# Reshaping a nanobody against ribosomal protein bL21

The target was bL21, a protein of the large subunit of the bacterial ribosome, and the binder was a 118-residue nanobody (VHH).

Target sequence: MSYAIIKTGGKQYRVRQGDRLRVEKLAGDVGAEISLDSVLALGGGADLKLGDGLGLVTAKILAHGRGRKIRIWKSKRRKGYEKRQGHRQSYTEIQITALPA

Starting nanobody: QVQLVESGGGLVQAGGSLRLSCVVSGSVSSYLLVGWYRQAPGKQRELVAAILEDGIPGYVDSVKGRFTISKDNAKKTVYLQMNSLKPEDTADYFCNLDLGGLRDNSVWGQGTQVTVSS

Modelled complex:
Amino acid sequence: MSYAIIKTGGKQYRVRQGDRLRVEKLAGDVGAEISLDSVLALGGGADLKLGDGLGLVTAKILAHGRGRKIRIWKSKRRKGYEKRQGHRQSYTEIQITALPA
Amino acid sequence: QVQLVESGGGLVQAGGSLRLSCVVSGSVSSYLLVGWYRQAPGKQRELVAAILEDGIPGYVDSVKGRFTISKDNAKKTVYLQMNSLKPEDTADYFCNLDLGGLRDNSVWGQGTQVTVSS
């Protein structure tokens, strides 16, 4: 089965058509199709294709969100002057709709 | 902690050969790919060859047929055999280990210089 290796938000992912994954926040409305242009490699045959101009990976934006608060599970009493915000990373959930031809 | 150390660079005449080594040290249970990148003066770093964890290799067109990437899992070493070298292959060569989006998803070595004289 064909796959691509893409880089977005400083991270690399191996993706296939139909995969759902969370990536660093991307621009676009939920439901929009977008193109991912940082394609590092295409695989699925005997060899891995590398180089510039491998084409685009197309994805559909499924959701935008923020991750759960991390490291902020408290079982102790609240203190008066504390409004604590968890550190949350914005993400975009996408579904891969097409790999380059 | 994962570390990469490149070696094998040097000065070579056009048409000659070099073999680069990238020794991976530290605990690595899985990774996405190991890539050899190069950067010539004034240019961006570019991927030239990669090998997946399962051993499938890949090459850019400019090095296909001349370069061979391979690995030896027992020695935790990835090799780049460079044959029929050309002056345009002159660059700093870096290996990179990609962990597939985990904490440090990309680890780089210090580089090894390859100079091909005409």

The site combined strand residues of the target, including Tyr3, Ile5, Lys11, Gln12, Arg14 and Leu40, with loop residues such as Gly10, Asp47, Leu48 and Leu50. The nanobody's CDR1 and CDR3 lay along the strands, while CDR2 and the framework residues Leu47 and Val60 met the loop carrying target Leu50. Numbering runs sequentially along each chain, without an antibody scheme.

All structures and binding effects described here were computed, and none was tested in the laboratory. At each step, a script made one or more replacements in the running best, which changed only when a variant was predicted to surpass it.

## Step 1: V28T, P57A, G58V and N105D

In CDR1, Val28 had no steady partner. In CDR2, Pro57 made a backbone-to-backbone hydrogen bond with target Leu48, and Gly58 grazed target Leu48 and Leu50. Asn105 in CDR3 rested on target Lys11.

Together, the replacements were expected to reduce affinity greatly. No reliable bound structure emerged, so the cause could not be traced, and the starting design remained the running best.

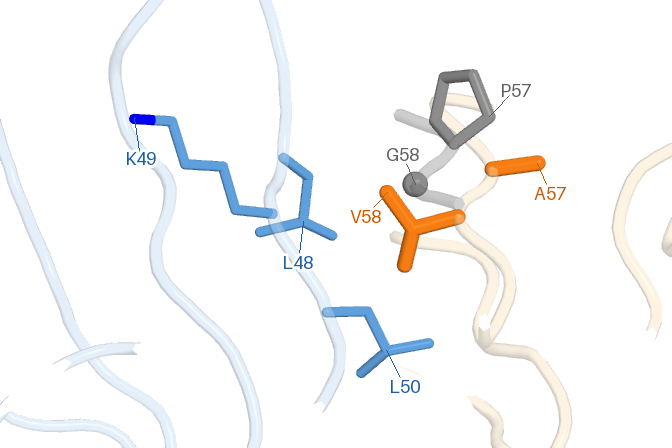
G58V and P57A near target Leu48, Lys49 and Leu50, with old side chains gray, new ones orange and target residues blue. These views use one predicted model apiece and draw its polar contacts as dashes; the description keeps to bonds found in a majority of the models.

## Step 2: P57A

This step changed only Pro57, the backbone partner of target Leu48.

Affinity was expected to stay about the same, and the variant was set aside. Ala57 kept the hydrogen bond, and binder Gly101 gained a backbone bond to target Lys11. A main-chain contact can survive a side-chain change, which probably made the proline ring dispensable.

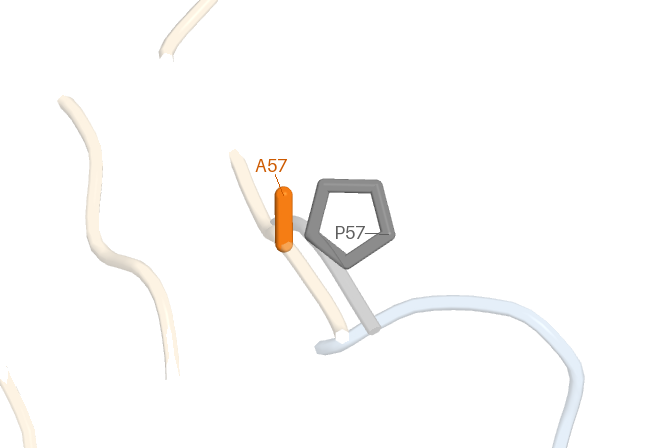
Close-up of P57A, with no target residue near enough to be drawn.

## Step 3: L32F

Leu32 in CDR1 lay against target Gln12 and Arg14.

Phenylalanine here was expected to reduce affinity and was not adopted. The complex could not be modeled with confidence; a rigid aromatic ring may have fitted poorly where a smaller aliphatic group had sat.

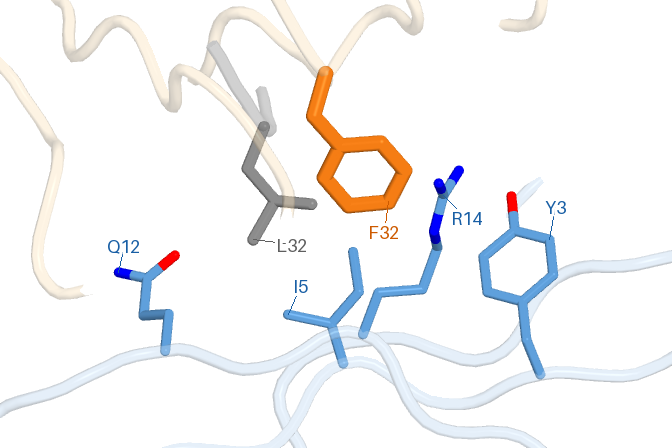
L32F beside target Tyr3, Ile5, Gln12 and Arg14.

## Step 4: I56V

Ile56 in CDR2 leaned on target Asp47.

Shortening it to valine left the expected affinity essentially unchanged, so the running best stood. Val56 still reached target Asp47, suggesting that isoleucine's extra carbon added little.

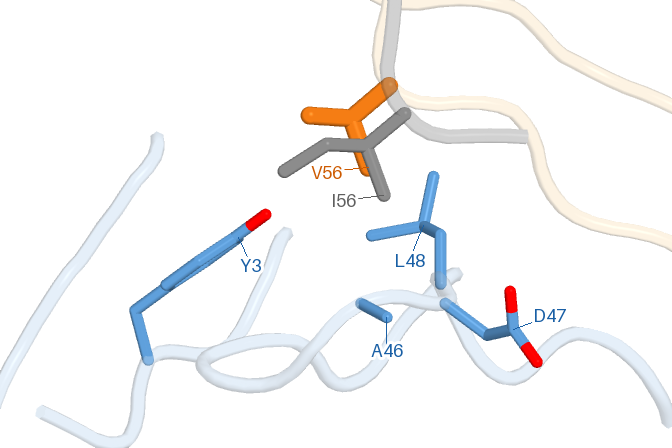
I56V near target Tyr3, Ala46, Asp47 and Leu48.

## Step 5: G58V and D98Q

Gly58 only brushed target Leu48 and Leu50, while Asp98 in CDR3 packed against target Gln12.

The pair was expected to reduce affinity sharply and was dropped. No dependable pose was found. G58V also featured in step 1, raising the suspicion that a side chain there crowded the target's loop, although it was never tested alone.

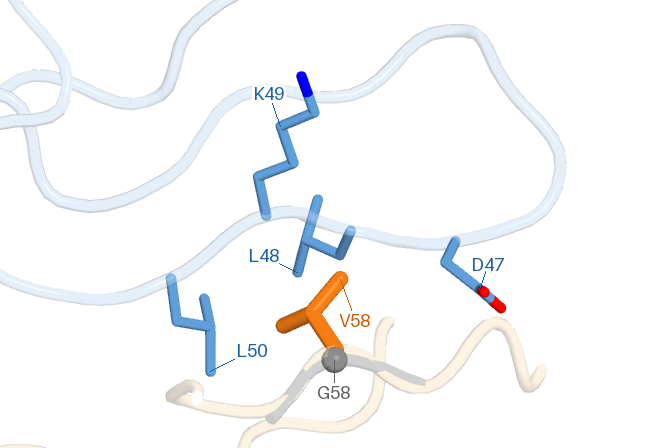
G58V beside target Asp47, Leu48, Lys49 and Leu50.

## Step 6: L33E and A50L

Leu33 in CDR1 contacted target Ile5, and Ala50 in CDR2 contacted target Leu50.

A large reduction in affinity was expected, and neither replacement was kept. The binding mode became uncertain. Glutamate may have brought a charge onto a hydrophobic surface, or leucine may have overfilled the space alanine had occupied.

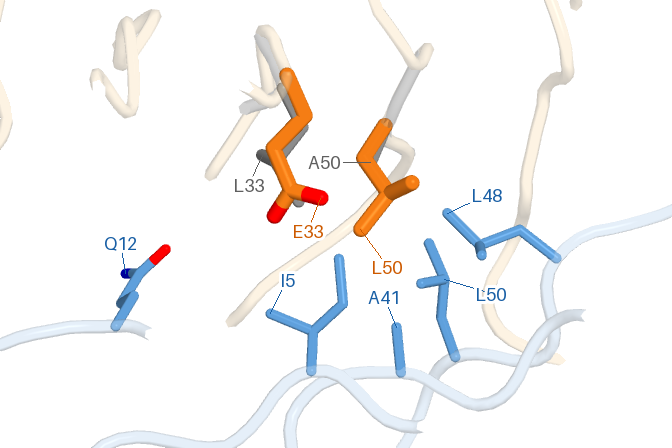
A50L and L33E among target Ile5, Gln12, Ala41, Leu48 and Leu50.

## Step 7: L32S, L52R, G58E and G100L

Leu32 met target Gln12 and Arg14, and Leu52 in CDR2 met target Tyr3 and Leu48. Gly58 skimmed target Leu48 and Leu50, while Gly100 in CDR3 skimmed target Gln12.

This combination was expected to reduce affinity severely and was discarded. It gave no trustworthy complex. Placing two charged residues beside the target's leucines was one plausible cause among several.

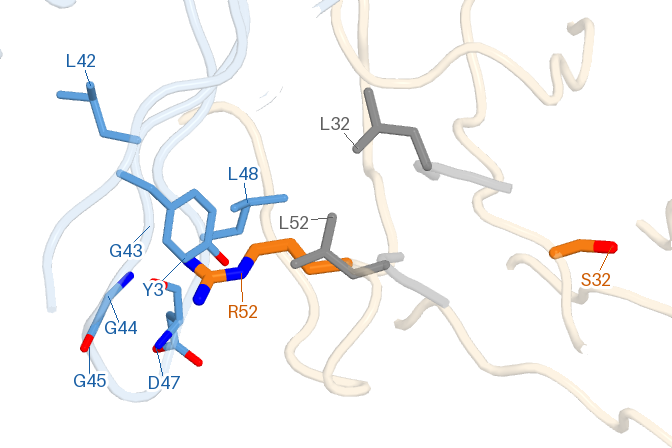
L32S and L52R, with target Tyr3, Leu42, Asp47 and Leu48 among the residues drawn.

## Step 8: L32F, L52M, G58Q and D98R

Leu32 and Asp98 both rested on target Gln12, with Leu32 also reaching target Arg14. Leu52 lay against target Tyr3 and Leu48, and Gly58 lightly touched target Leu48 and Leu50.

The variant was expected to have far lower affinity, leaving the starting design in place. Its pose was unresolved. L32F had been unfavorable alone, but the other replacements probably deepened the loss.

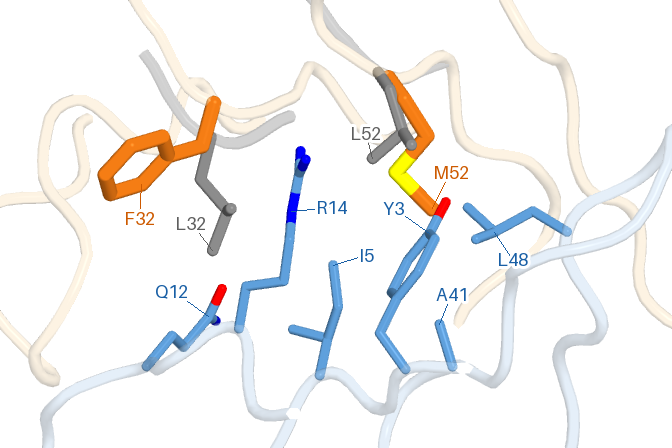
L32F and L52M near target Tyr3, Ile5, Gln12, Arg14 and Leu48.

## Step 9: L33M

Leu33 in CDR1 sat against target Ile5.

Methionine was expected to enhance affinity, and this variant became the running best. Met33 held on to target Ile5 and also reached target Leu40. Its longer, flexible, nonpolar side chain likely covered more of this hydrophobic patch.

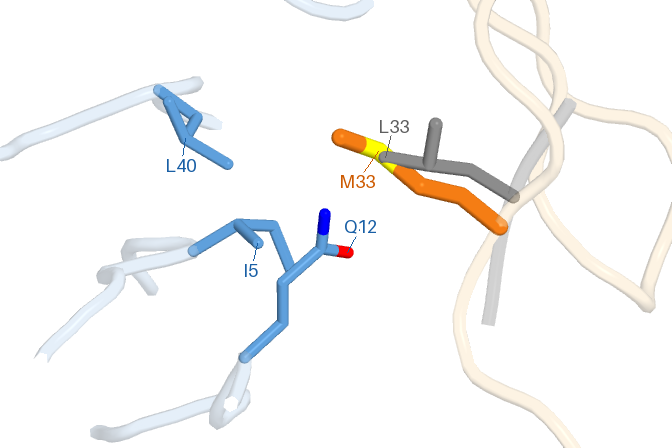
L33M with target Ile5, Gln12 and Leu40.

## Step 10: Y59T, G101W, L102A and D104N

Tyr59 in CDR2 grazed target Leu48 and Leu50. In CDR3, Gly101 brushed target Lys11, Leu102 brushed target Lys11 and Glu24, and Asp104 lay on target Gly10.

Little change in affinity was expected, and the set was not retained. Trp101 settled against target Lys11 and binder Ile56 against target Leu48, while Thr59 stayed marginal. Ala102 and Asn104 had no steady partners, so gains and losses may have canceled.

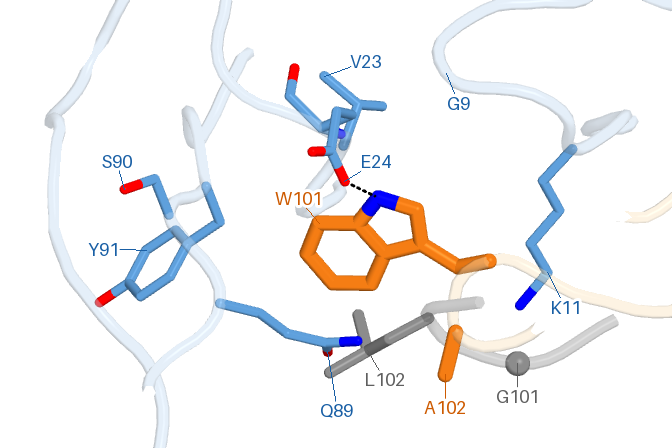
G101W and L102A near target Lys11, Val23, Glu24, Gln89 and Tyr91.

## Step 11: L32P, Y59F, D98F and L102D

In the running best, Leu32 packed against target Gln12 and Tyr13, and Asp98 both touched target Gln12 and hydrogen-bonded to its backbone. Tyr59 made glancing contact with target Leu48 and Leu50, as did Leu102 with target Lys11 and Glu24.

These replacements were expected to reduce affinity and were left behind. The nanobody shifted, bringing Pro32 onto target Arg14 and Phe98 onto target Ile5 and Gln12; Phe59 and Asp102 were peripheral. Binder Tyr37 and Ser106 gained hydrogen bonds to target Gln12, apparently too little to offset the backbone bonds lost at binder positions 57 and 98.

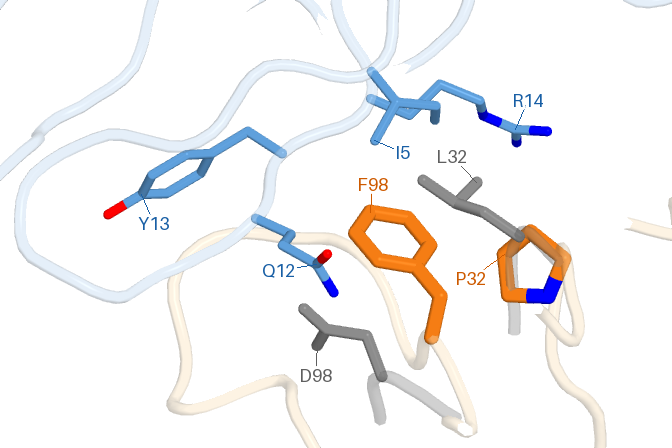
D98F and L32P with target Ile5, Gln12, Tyr13 and Arg14.

## Step 12: G101Y

Gly101 in CDR3 made only faint contact with target Lys11.

Tyrosine was expected to reduce affinity, so glycine stayed. Tyr101 touched target Lys11 just as faintly, and the contacts did not explain the decline.

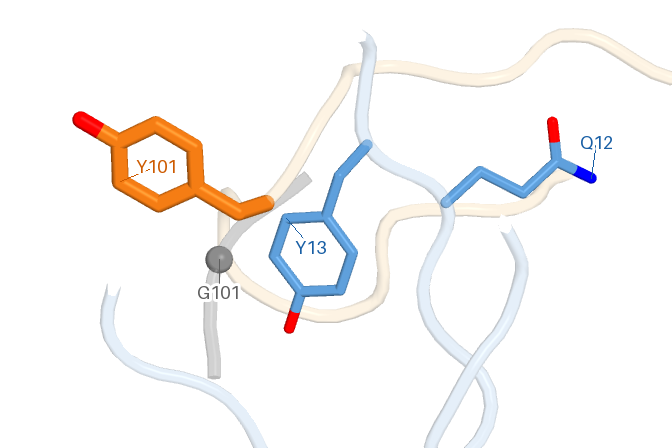
G101Y with target Gln12 and Tyr13.

## Step 13: G101W and L102W

Gly101 and Leu102 both skirted target Lys11, and Leu102 also approached target Glu24.

With two tryptophans, affinity was expected to fall, and the running best was unchanged. Both rings merely grazed target Lys11, while binder Ile56 lost its contact with target Asp47. The added bulk seemingly found no surface to settle on.

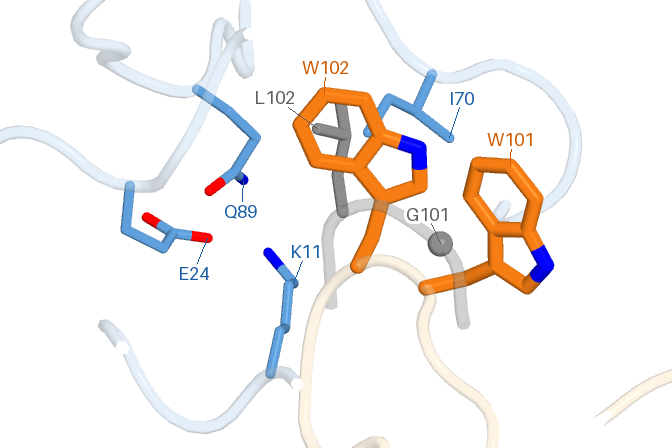
L102W and G101W near target Lys11, Glu24, Ile70 and Gln89.

## Step 14: L52W and I56N

In CDR2, Leu52 rested on target Tyr3 and Leu48, and Ile56 on target Asp47.

The double replacement was expected to reduce affinity substantially and was rejected. No convincing pose remained. Tryptophan may have been too large, or asparagine a poor substitute for a branched nonpolar side chain.

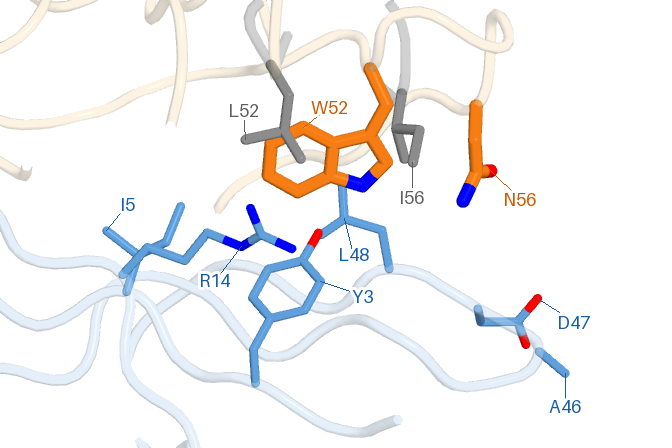
L52W and I56N near target Tyr3, Ile5, Arg14, Asp47 and Leu48.

## Step 15: A50Y and G58A

Ala50 and Gly58, both in CDR2, lightly touched target Leu48 and Leu50 in the running best.

Enlarging both was expected to cause a steep loss of affinity, and the variant went no further. It could not be placed reliably on the target. As in steps 5 and 6, crowding was a plausible reason: a light contact need not mean spare room.

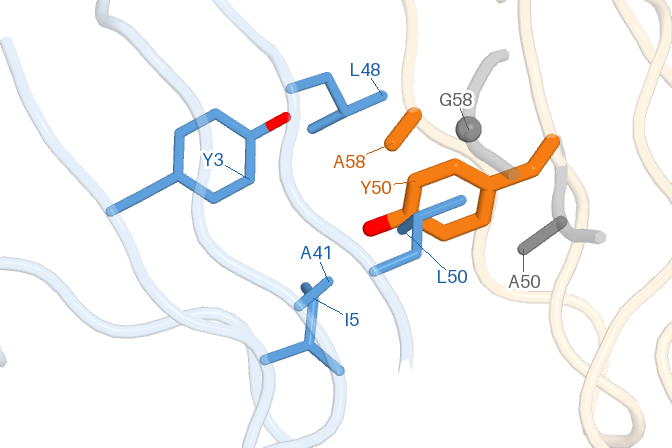
A50Y and G58A near target Tyr3, Ile5, Ala41, Leu48 and Leu50.

## Step 16: L32I and D98S

Leu32 lay on target Gln12 and Tyr13, while Asp98 pressed against target Gln12 and bonded to its backbone.

This pair was expected to enhance affinity and joined Met33 in the running best. Ile32 packed against target Ile5 and Arg14. Ser98 and binder Asn96 hydrogen-bonded to target Gln12, and binder Asn105 packed against that residue and bonded to its backbone, although binder Leu52 left target Tyr3. A small, neutral serine may have let polar partners gather around the glutamine, but neither replacement was assessed separately.

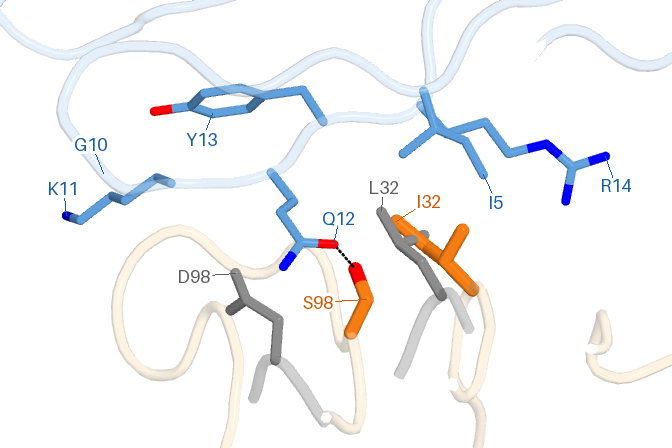
L32I and D98S with target Ile5, Lys11, Gln12, Tyr13 and Arg14.

## Step 17: A50P, S98Y, R103L and N105G

Ala50 contacted target Leu50, and Ser98 hydrogen-bonded to target Gln12. Arg103 in CDR3 had no steady partner, whereas Asn105 lay on target Lys11 and Gln12 and bonded to the latter's backbone.

Affinity was expected to drop greatly, so the previous design was kept. Pro50 packed against target Leu48 and Leu50, Tyr98 against target Gln12, and Leu103 grazed target Lys11. Binder Leu52 and Leu102 gained packing too, but Met33 lost target Ile5. The hydrogen bonds from binder positions 96, 98 and 105 all disappeared, and the extra packing probably could not replace them.

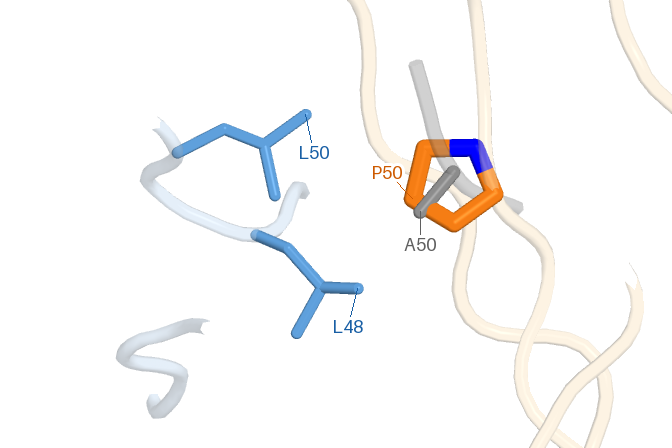
A50P beside target Leu48 and Leu50.

## Step 18: L102Y and S106N

Both CDR3 residues were at the margin, with Leu102 brushing target Lys11 and Arg22, and Ser106 brushing target Gln12.

The replacements were expected to enhance affinity, and both were carried forward. Tyr102 made a hydrogen bond to target Lys11 through its backbone. Asn106 bonded to the backbone of target Gly10 and packed against target Gln12. Its longer amide side chain may have extended the polar network, although the benefit could not be divided between the two.

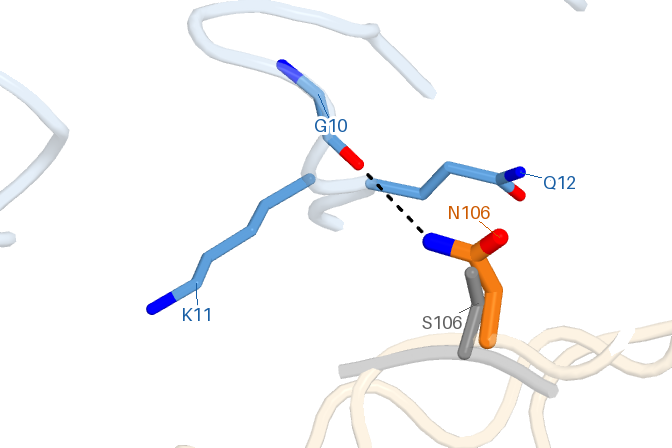
S106N with target Gly10, Lys11 and Gln12.

## Step 19: L52A, I56V, P57A and G101Y

Leu52 rested on target Leu48 and Ile56 on target Asp47. Pro57 now only grazed target Leu48, and Gly101 had no steady partner.

Combined, these replacements were expected to enhance affinity, giving a new running best. Ala57 restored the backbone-to-backbone bond with target Leu48, Val56 kept its contact with target Asp47, and Ala52 lightly touched target Tyr3 and Leu48. Tyr101 had no stable contact. A slimmer CDR2 may have sat more easily against the target's loop. Earlier, I56V and P57A had each been neutral and G101Y unfavorable, so the gain could have come from L52A, the combination or the changed background.

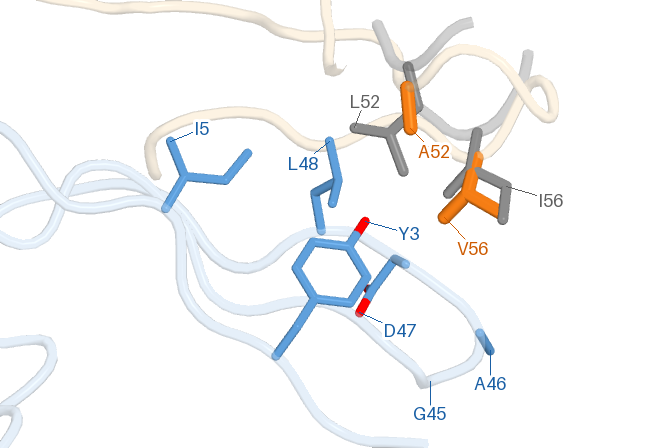
I56V and L52A near target Tyr3, Ile5, Ala46, Asp47 and Leu48.

## The resulting design

The variant from step 19 was the best overall, carrying L32I, L33M, L52A, I56V, P57A, D98S, G101Y, L102Y and S106N. Its interface was modeled with confidence, and it was expected to have much higher affinity than the starting nanobody.

Final nanobody: QVQLVESGGGLVQAGGSLRLSCVVSGSVSSYIMVGWYRQAPGKQRELVAAIAEDGVAGYVDSVKGRFTISKDNAKKTVYLQMNSLKPEDTADYFCNLSLGYYRDNNVWGQGTQVTVSS

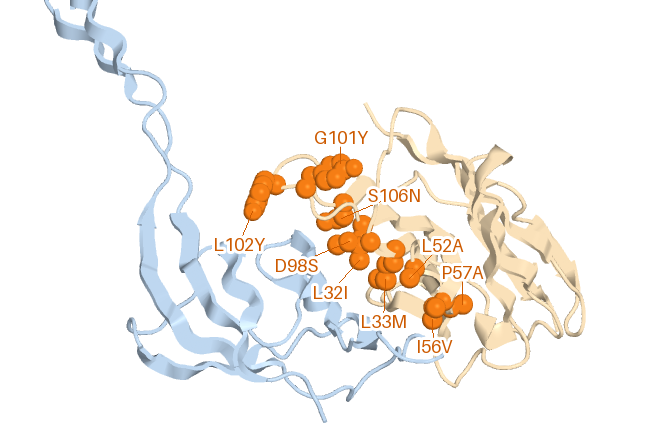
The whole final complex, with the target pale blue, the nanobody pale orange and the replaced side chains as orange spheres.

## What this target wants from a binder

Along the target's strands, the predictions favored aliphatic side chains in CDR1: Ile32 against target Ile5 and Arg14, and Met33 against target Ile5 and Leu40. L33M was the only gain isolated to one replacement.

Around target Gln12, they favored compact, neutral hydrogen-bonding residues, namely binder Asn96, Ser98, Asn105 and Asn106. Asn106 also reached the backbone of target Gly10, and the main chain of Tyr102 engaged target Lys11.

At the target's loop, they favored a slim CDR2, with Ala50 on target Leu50, Val56 on target Asp47 and the backbone of Ala57 paired with target Leu48. Framework Leu47 and Val60 completed the hydrophobic cover of target Leu50, with Leu47 also meeting target Leu40.

The predictions argued against phenylalanine at binder position 32. They also disfavored every variant that replaced binder Ala50 or Gly58, put a large residue at 98, removed Asn105, or placed a charge at 33 or 52, though those changes always came with others and remained suspects rather than established causes.